Student: The target is a DUF4286 family protein from Bacteroidota: MYLYNITYLVSHDIEQDWMRWMKELHVPEMLSTELFTHYRIMRLIEVDQTEGITYAFQFYIEKSVDYKKYISDFAPALRQKAIEKWGDQVVAFRTLMETVQ

The starting design is an 82-residue minibinder: NTIELTFKNLSDDDLIELLRDLMRKLGLTETKIPFLLSAVGFGNAEITFFVNGYEVFIELEKNDDGTWNAFIEIIEKEEKSQ

Predicted complex (target, then binder):
Amino acid sequence: MYLYNITYLVSHDIEQDWMRWMKELHVPEMLSTELFTHYRIMRLIEVDQTEGITYAFQFYIEKSVDYKKYISDFAPALRQKAIEKWGDQVVAFRTLMETVQ
Amino acid sequence: NTIELTFKNLSDDDLIELLRDLMRKLGLTETKIPFLLSAVGFGNAEITFFVNGYEVFIELEKNDDGTWNAFIEIIEKEEKSQ
Repeated sequence: MYLYNITYLVSHDIEQDWMRWMKELHVPEMLSTELFTHYRIMRLIEVDQTEGITYAFQFYIEKSVDYKKYISDFAPALRQKAIEKWGDQVVAFRTLMETVQ
Repeated sequence: NTIELTFKNLSDDDLIELLRDLMRKLGLTETKIPFLLSAVGFGNAEITFFVNGYEVFIELEKNDDGTWNAFIEIIEKEEKSQ
């Protein structure tokens, strides 16, 4: 099993609206691809919060082929929608992990 | 307009300098730059941001010899009201 982790830095001004949009629109659209089994939301603590709040959205993927399909077929359009909505108020990086236990 | 750049076999220091210089030239704030650069500590990673009308996507690959490949896509976008 794999973990596709997206770490977001979200400006304070839009954080509440962004979290609502994530839970009500963006994450449901990601899940509608049927490539993720479930997800978790984590907030990073003990980090620089000058420009915003740091969240980790953790998406679980059963097979490596499902990850590759998400990246090739869905990720570009979903990133575009997020950028069009929030512009420079959200930045992100993404990492892939494998379950050890 | 889309610009695509490919860099291969960068050292750690060359990768960090490349990314920091790009981010500064595009106008990212000093807080966002260290945040995005933290992705380098994880190995293979993807970085996304939007700044001054540019959508930027960076794909990082760590080679077996410890060097880095970077693929950078910069898309000029129409600025939106917000």

Where do they meet?

Tutor: The binder's second helix lies against the target's sheet, around L9, V91 and F93. Its second strand pairs with the backbone of target A92 and R94, and its third reaches the target helix carrying R79 and I83. All structures and binding outcomes here are predictions, not measurements.

Student: The starting design is our reference. Binder F49 rests on target V91, while Q82 has no steady contact. Would you expect F to V at position 49, with Q to I at 82, to help engagement?

Tutor: No, it should hinder it greatly. V49 only grazes target V91, so lost bulk probably matters.

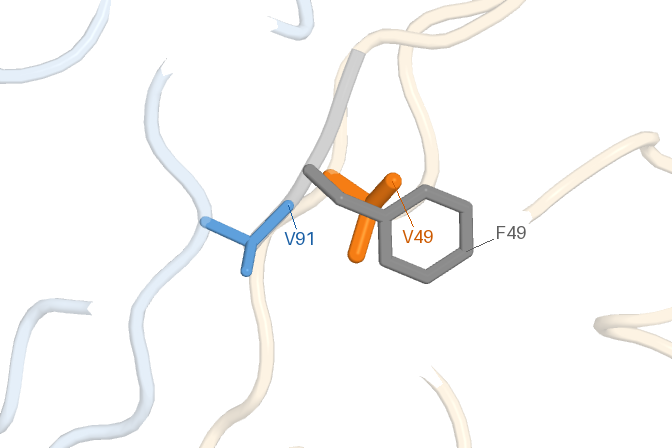
F to V at position 49 beside target V91, with the old side chain gray, the new orange and target residues blue. In every panel, a dashed line is a polar contact in that particular model; the text goes by what most predictions agree on, which may be fewer bonds.

Student: On the second strand, F50 touches target I83, G87 and D88. Does F to M at position 50 favour binding or disfavour it?

Tutor: Favours it, by prediction, so this becomes the reference. M50 keeps target I83 and G87; a flexible hydrophobic chain may fit better than a ring.

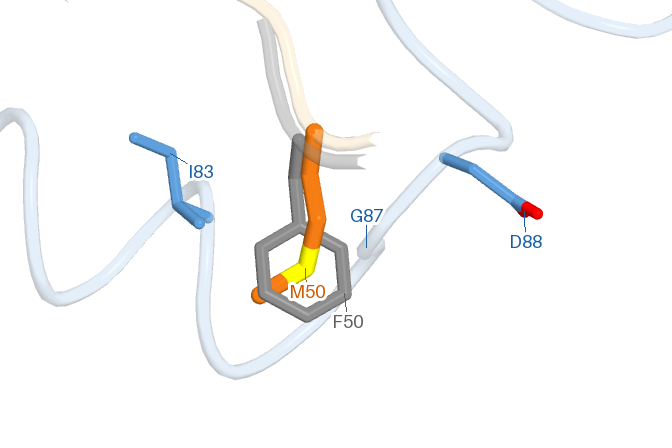
F to M at position 50, with target I83, G87 and D88.

Student: Helix residue F35 covers target T7, Y8, L9, V91 and F93. Would F to N at position 35, with M to L at 50 beside target I83, hurt binding?

Tutor: Yes, it's predicted to hurt badly. No reliable pose emerges. Losing the ring's broad hydrophobic contact is a likely cause, though neither change is isolated.

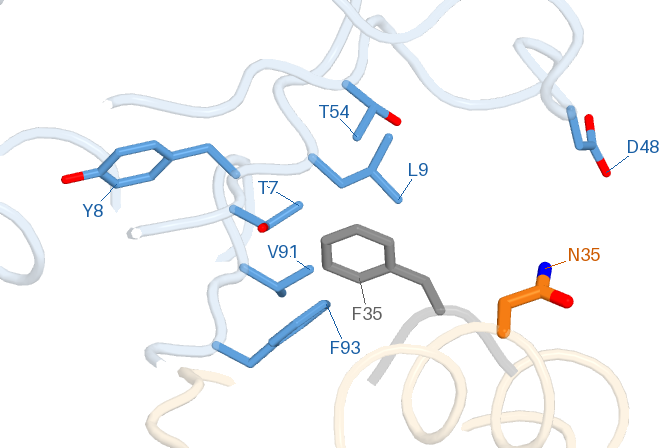
F to N at position 35, overlaid on the reference pose near target L9, V91 and F93.

Student: F42 touches target F93 and T95; E55 hydrogen-bonds to target Q80. Should F to N at position 42, with E to D at 55, help?

Tutor: No, it should hinder engagement greatly. N42 loses target F93, and the shorter D55 touches target I83 without that hydrogen bond. Either loss could matter.

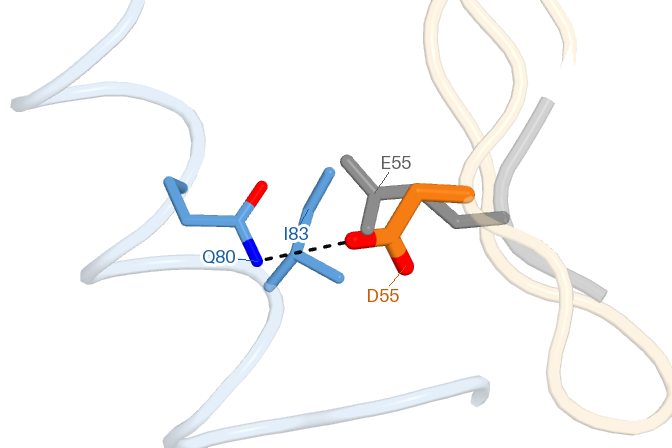
E to D at position 55, with target Q80 and I83.

Student: K32 hydrogen-bonds to target D88's backbone, and F57 meets target R79. Does K to Y at position 32, with F to M at 57, favour binding?

Tutor: The prediction strongly disfavours it. Y32 touches target L9, E51 and V91, and binder E46 gains a salt bridge to target R79. Losses apparently dominate: the D88 bond goes, M57 hardly reaches R79, and binder T29 releases E51.

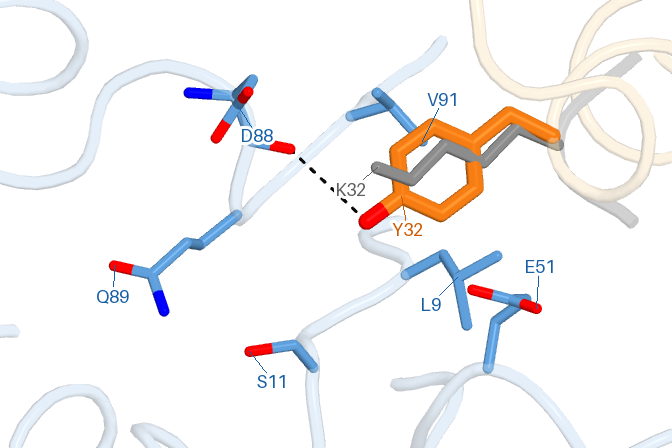
K to Y at position 32, near target L9, E51, D88 and V91.

Student: Loop residue E30 has no steady target contact. Would E to R at position 30 hurt?

Tutor: Yes, it's predicted to hurt. R30 merely brushes target E51, and the contacts don't explain the decline.

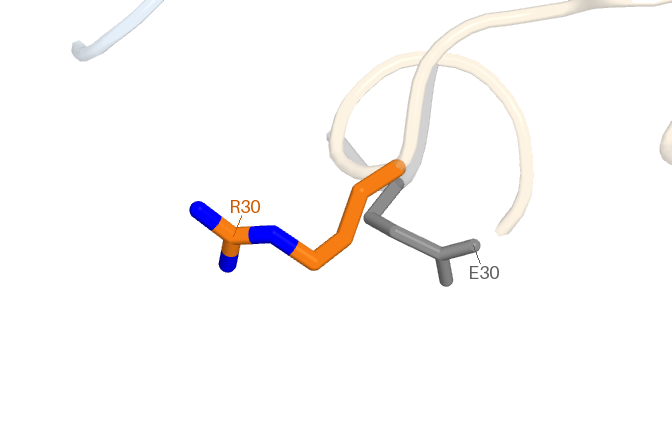
E to R at position 30, with no target residue close enough to draw.

Student: T48 hydrogen-bonds to target R94, and M50 touches target I83 and G87. Would you expect T to I at position 48, with M to T at 50, to help?

Tutor: No, engagement should suffer greatly. I48 keeps the backbone pairing but lacks the hydroxyl for target R94, while T50 loses target I83. Both may contribute.

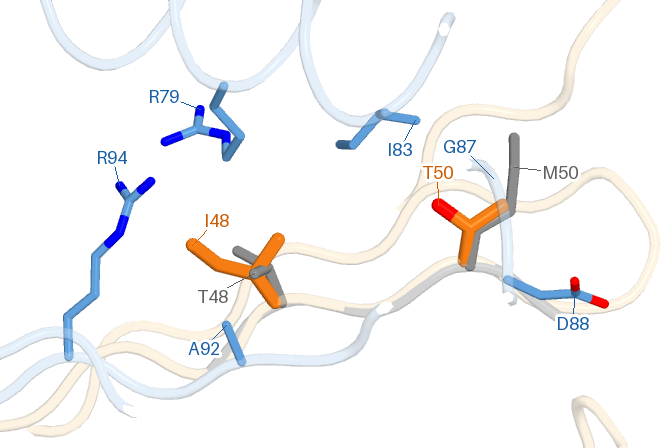
T to I at position 48 and M to T at 50, near target I83, G87, A92 and R94.

Student: Helix residue T31 hydrogen-bonds to target E51. Does T to Y at position 31 favour binding or disfavour it?

Tutor: Disfavours it, as modelled. Y31 lies against target L9 and E51, but both it and binder T29 lack hydrogen bonds to E51. The ring may crowd that loop.

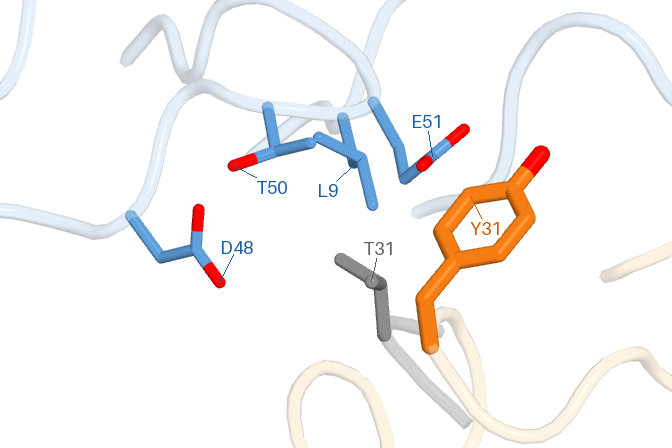
T to Y at position 31, near target L9 and E51.

Student: Would T to I at position 31, again beside target E51, hurt when combined with F to Y at 57, against target R79?

Tutor: No, it should help, actually, and this variant becomes the reference. Both keep their partners, although position 31 loses its hydrogen bond, as does binder K32 with target D88. The contacts don't reveal which change helps, or why.

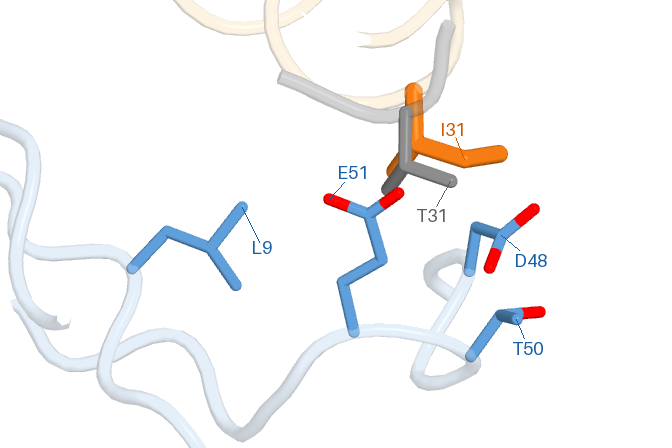
T to I at position 31, near target D48 and E51.

Student: K32 now forms a salt bridge with target E51, and F42 still covers target F93 and T95. Should K to T at position 32, with F to Y at 42, help?

Tutor: No, it should hinder engagement greatly. Y42 keeps both contacts, while T32 offers E51 a neutral hydrogen bond. Lost charge pairing may be responsible, though Y42's hydroxyl could also cost.

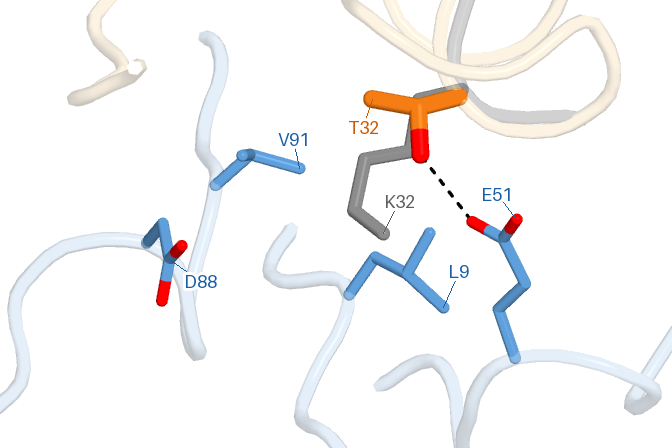
K to T at position 32, near target E51 and V91.

Student: I31 touches target E51, and helix residue S38 skims target F93. Does I to T at position 31, with S to K at 38, favour binding?

Tutor: It's predicted to disfavour it strongly. T31 still touches E51, and K38 presses on F93. A charge may suit that hydrophobic surface poorly, but the reversion could contribute.

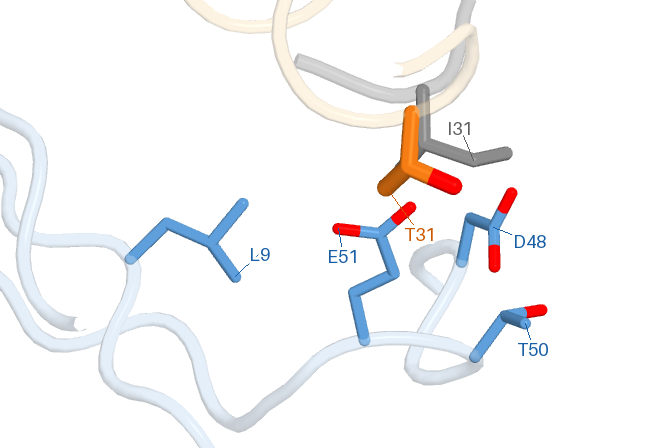
I to T at position 31, near target D48 and E51.

Student: On the third strand, E55 contacts target Q80 and I83, while L60 has no steady partner. Would E to Q at position 55, with L to I at 60, hurt?

Tutor: No, it should help, and both changes enter the reference. Q55 keeps the same contacts, and I60 gains none. Removing a charge or adjusting the binder's own packing might explain it.

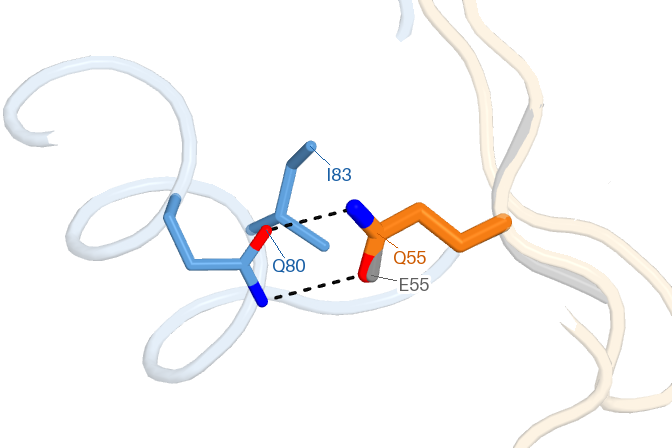
E to Q at position 55, with target Q80 and I83.

Student: M50 now rests on target G87 and D88. Would you expect M to Q at position 50 to help?

Tutor: No, it should hinder engagement. Q50 retains only G87. The side chains are similar in length, suggesting that methionine's hydrophobicity matters.

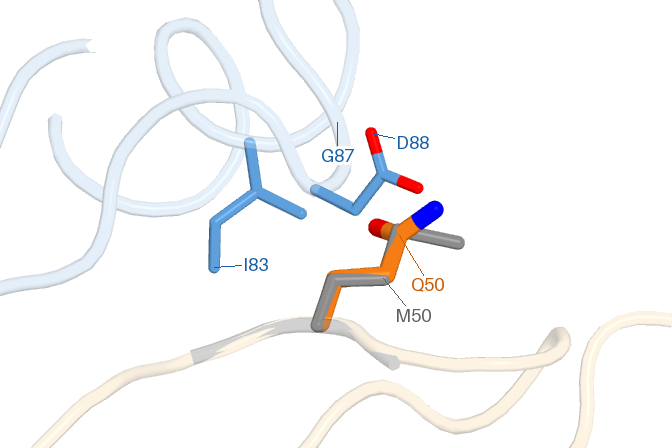
M to Q at position 50, with target I83, G87 and D88.

Student: F35 spans the target's sheet, and Q55 hydrogen-bonds to target Q80. Does F to G at position 35, with Q to R at 55, favour binding?

Tutor: The prediction strongly disfavours it, and the binder's placement becomes uncertain. Glycine removes the ring and can destabilise a helix, though R55 may share the blame.

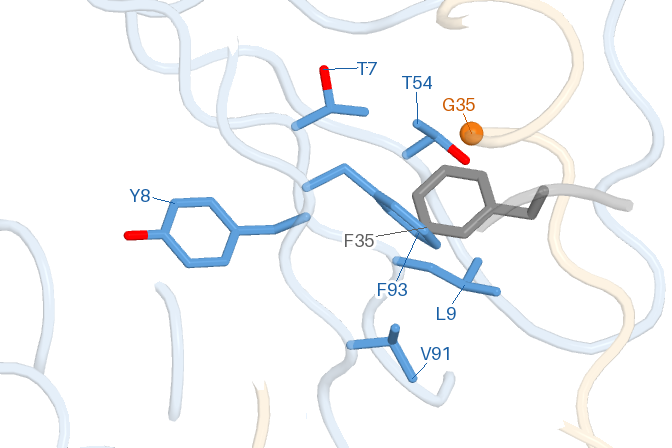
F to G at position 35, near target L9, V91 and F93.

Student: I31 touches target D48 and E51. Would I to R at position 31, with Q to I at 55 beside target Q80, hurt?

Tutor: Yes, it's predicted to hurt. R31 gains a salt bridge to target D48, but binder K32 loses its own to E51, and I55 loses the Q80 bond. The trade seems unfavourable.

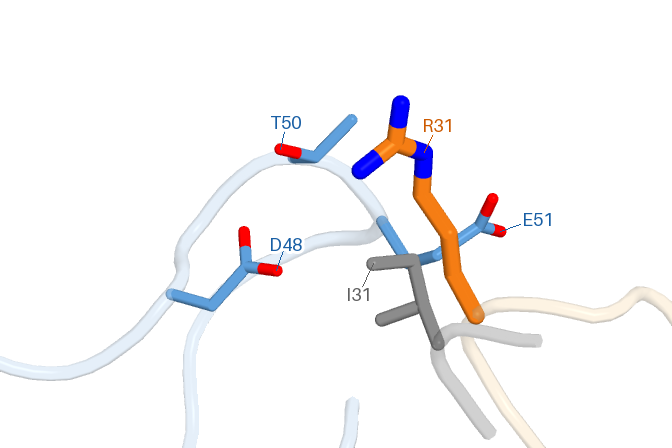
I to R at position 31, with target D48, T50 and E51.

Student: Loop residue T29 hydrogen-bonds to target E51, as Q55 does to target Q80. Should T to H at position 29, with Q to Y at 55, help?

Tutor: No, engagement should suffer greatly. H29 makes no lasting contact, binder K32 loses its salt bridge, and Y55 bonds to target R79 instead. Disruption around E51 plausibly contributes.

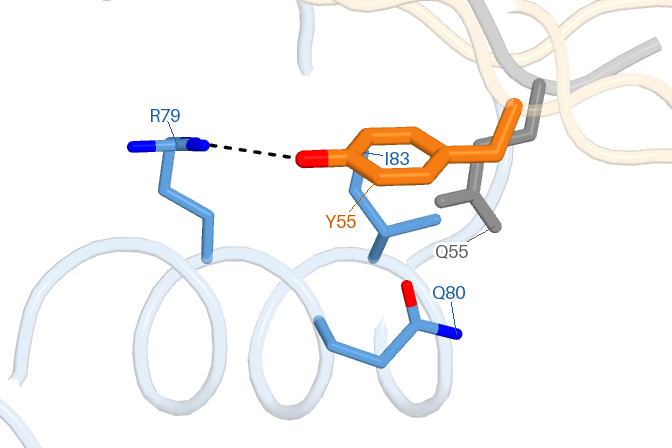
Q to Y at position 55, with target R79, Q80 and I83.

Student: L36 touches target V91 and A92; T48 bonds to target A92 and R94. Does L to Y at position 36, with T to I at 48, favour binding?

Tutor: It's predicted to disfavour it strongly, with no dependable pose to inspect. Tyrosine may be too bulky, and position 48 again lacks its hydroxyl.

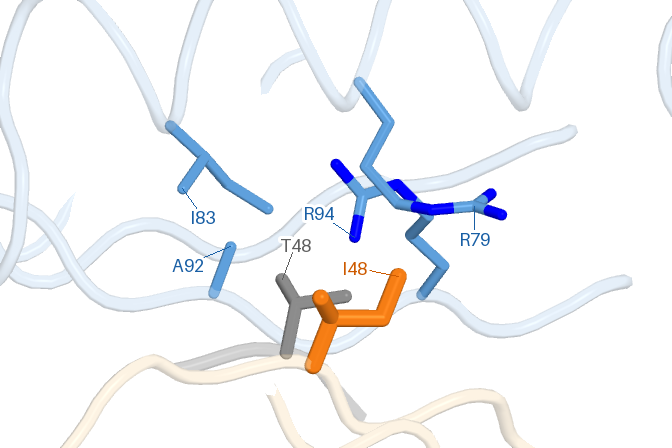
T to I at position 48, near target A92 and R94.

Student: Which design comes out best?

Tutor: The one carrying I31, M50, Q55, Y57 and I60, predicted to bind far better than the start: NTIELTFKNLSDDDLIELLRDLMRKLGLTEIKIPFLLSAVGFGNAEITFMVNGYQVYIEIEKNDDGTWNAFIEIIEKEEKSQ

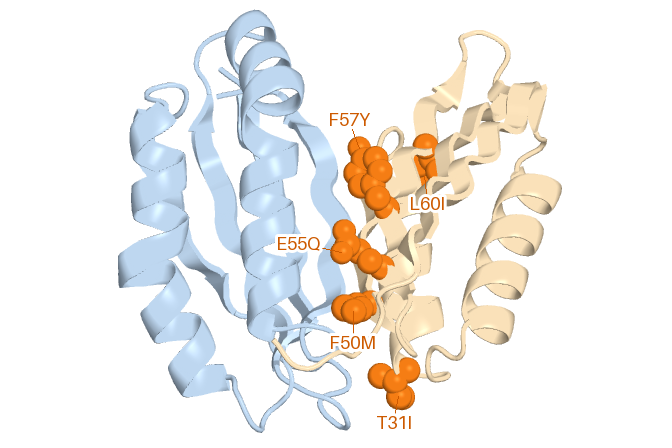
The final complex, with the target pale blue, the binder pale orange and changed side chains as orange spheres.

Student: So what does this target want from a binder?

Tutor: The predictions favour a hydrophobic centre, with binder F35, L36, A39, F42 and F49 covering the sheet around target V91 and F93. Alongside, binder E46 and T48 pair with the target's backbone, and T48 also hydrogen-bonds to target R94. Position 50 prefers flexible, hydrophobic methionine to phenylalanine or glutamine.

At the edges, they favour small, polar T29 and positive K32 holding target E51. They also favour I31 beside that loop, Q55 bonding to target Q80 and aromatic Y57 against target R79, although this evidence comes mostly from paired changes.

They discourage shrinking the central aromatics or making them polar, putting tyrosine at 31 or 36, and gaining a new contact at the expense of those around target E51.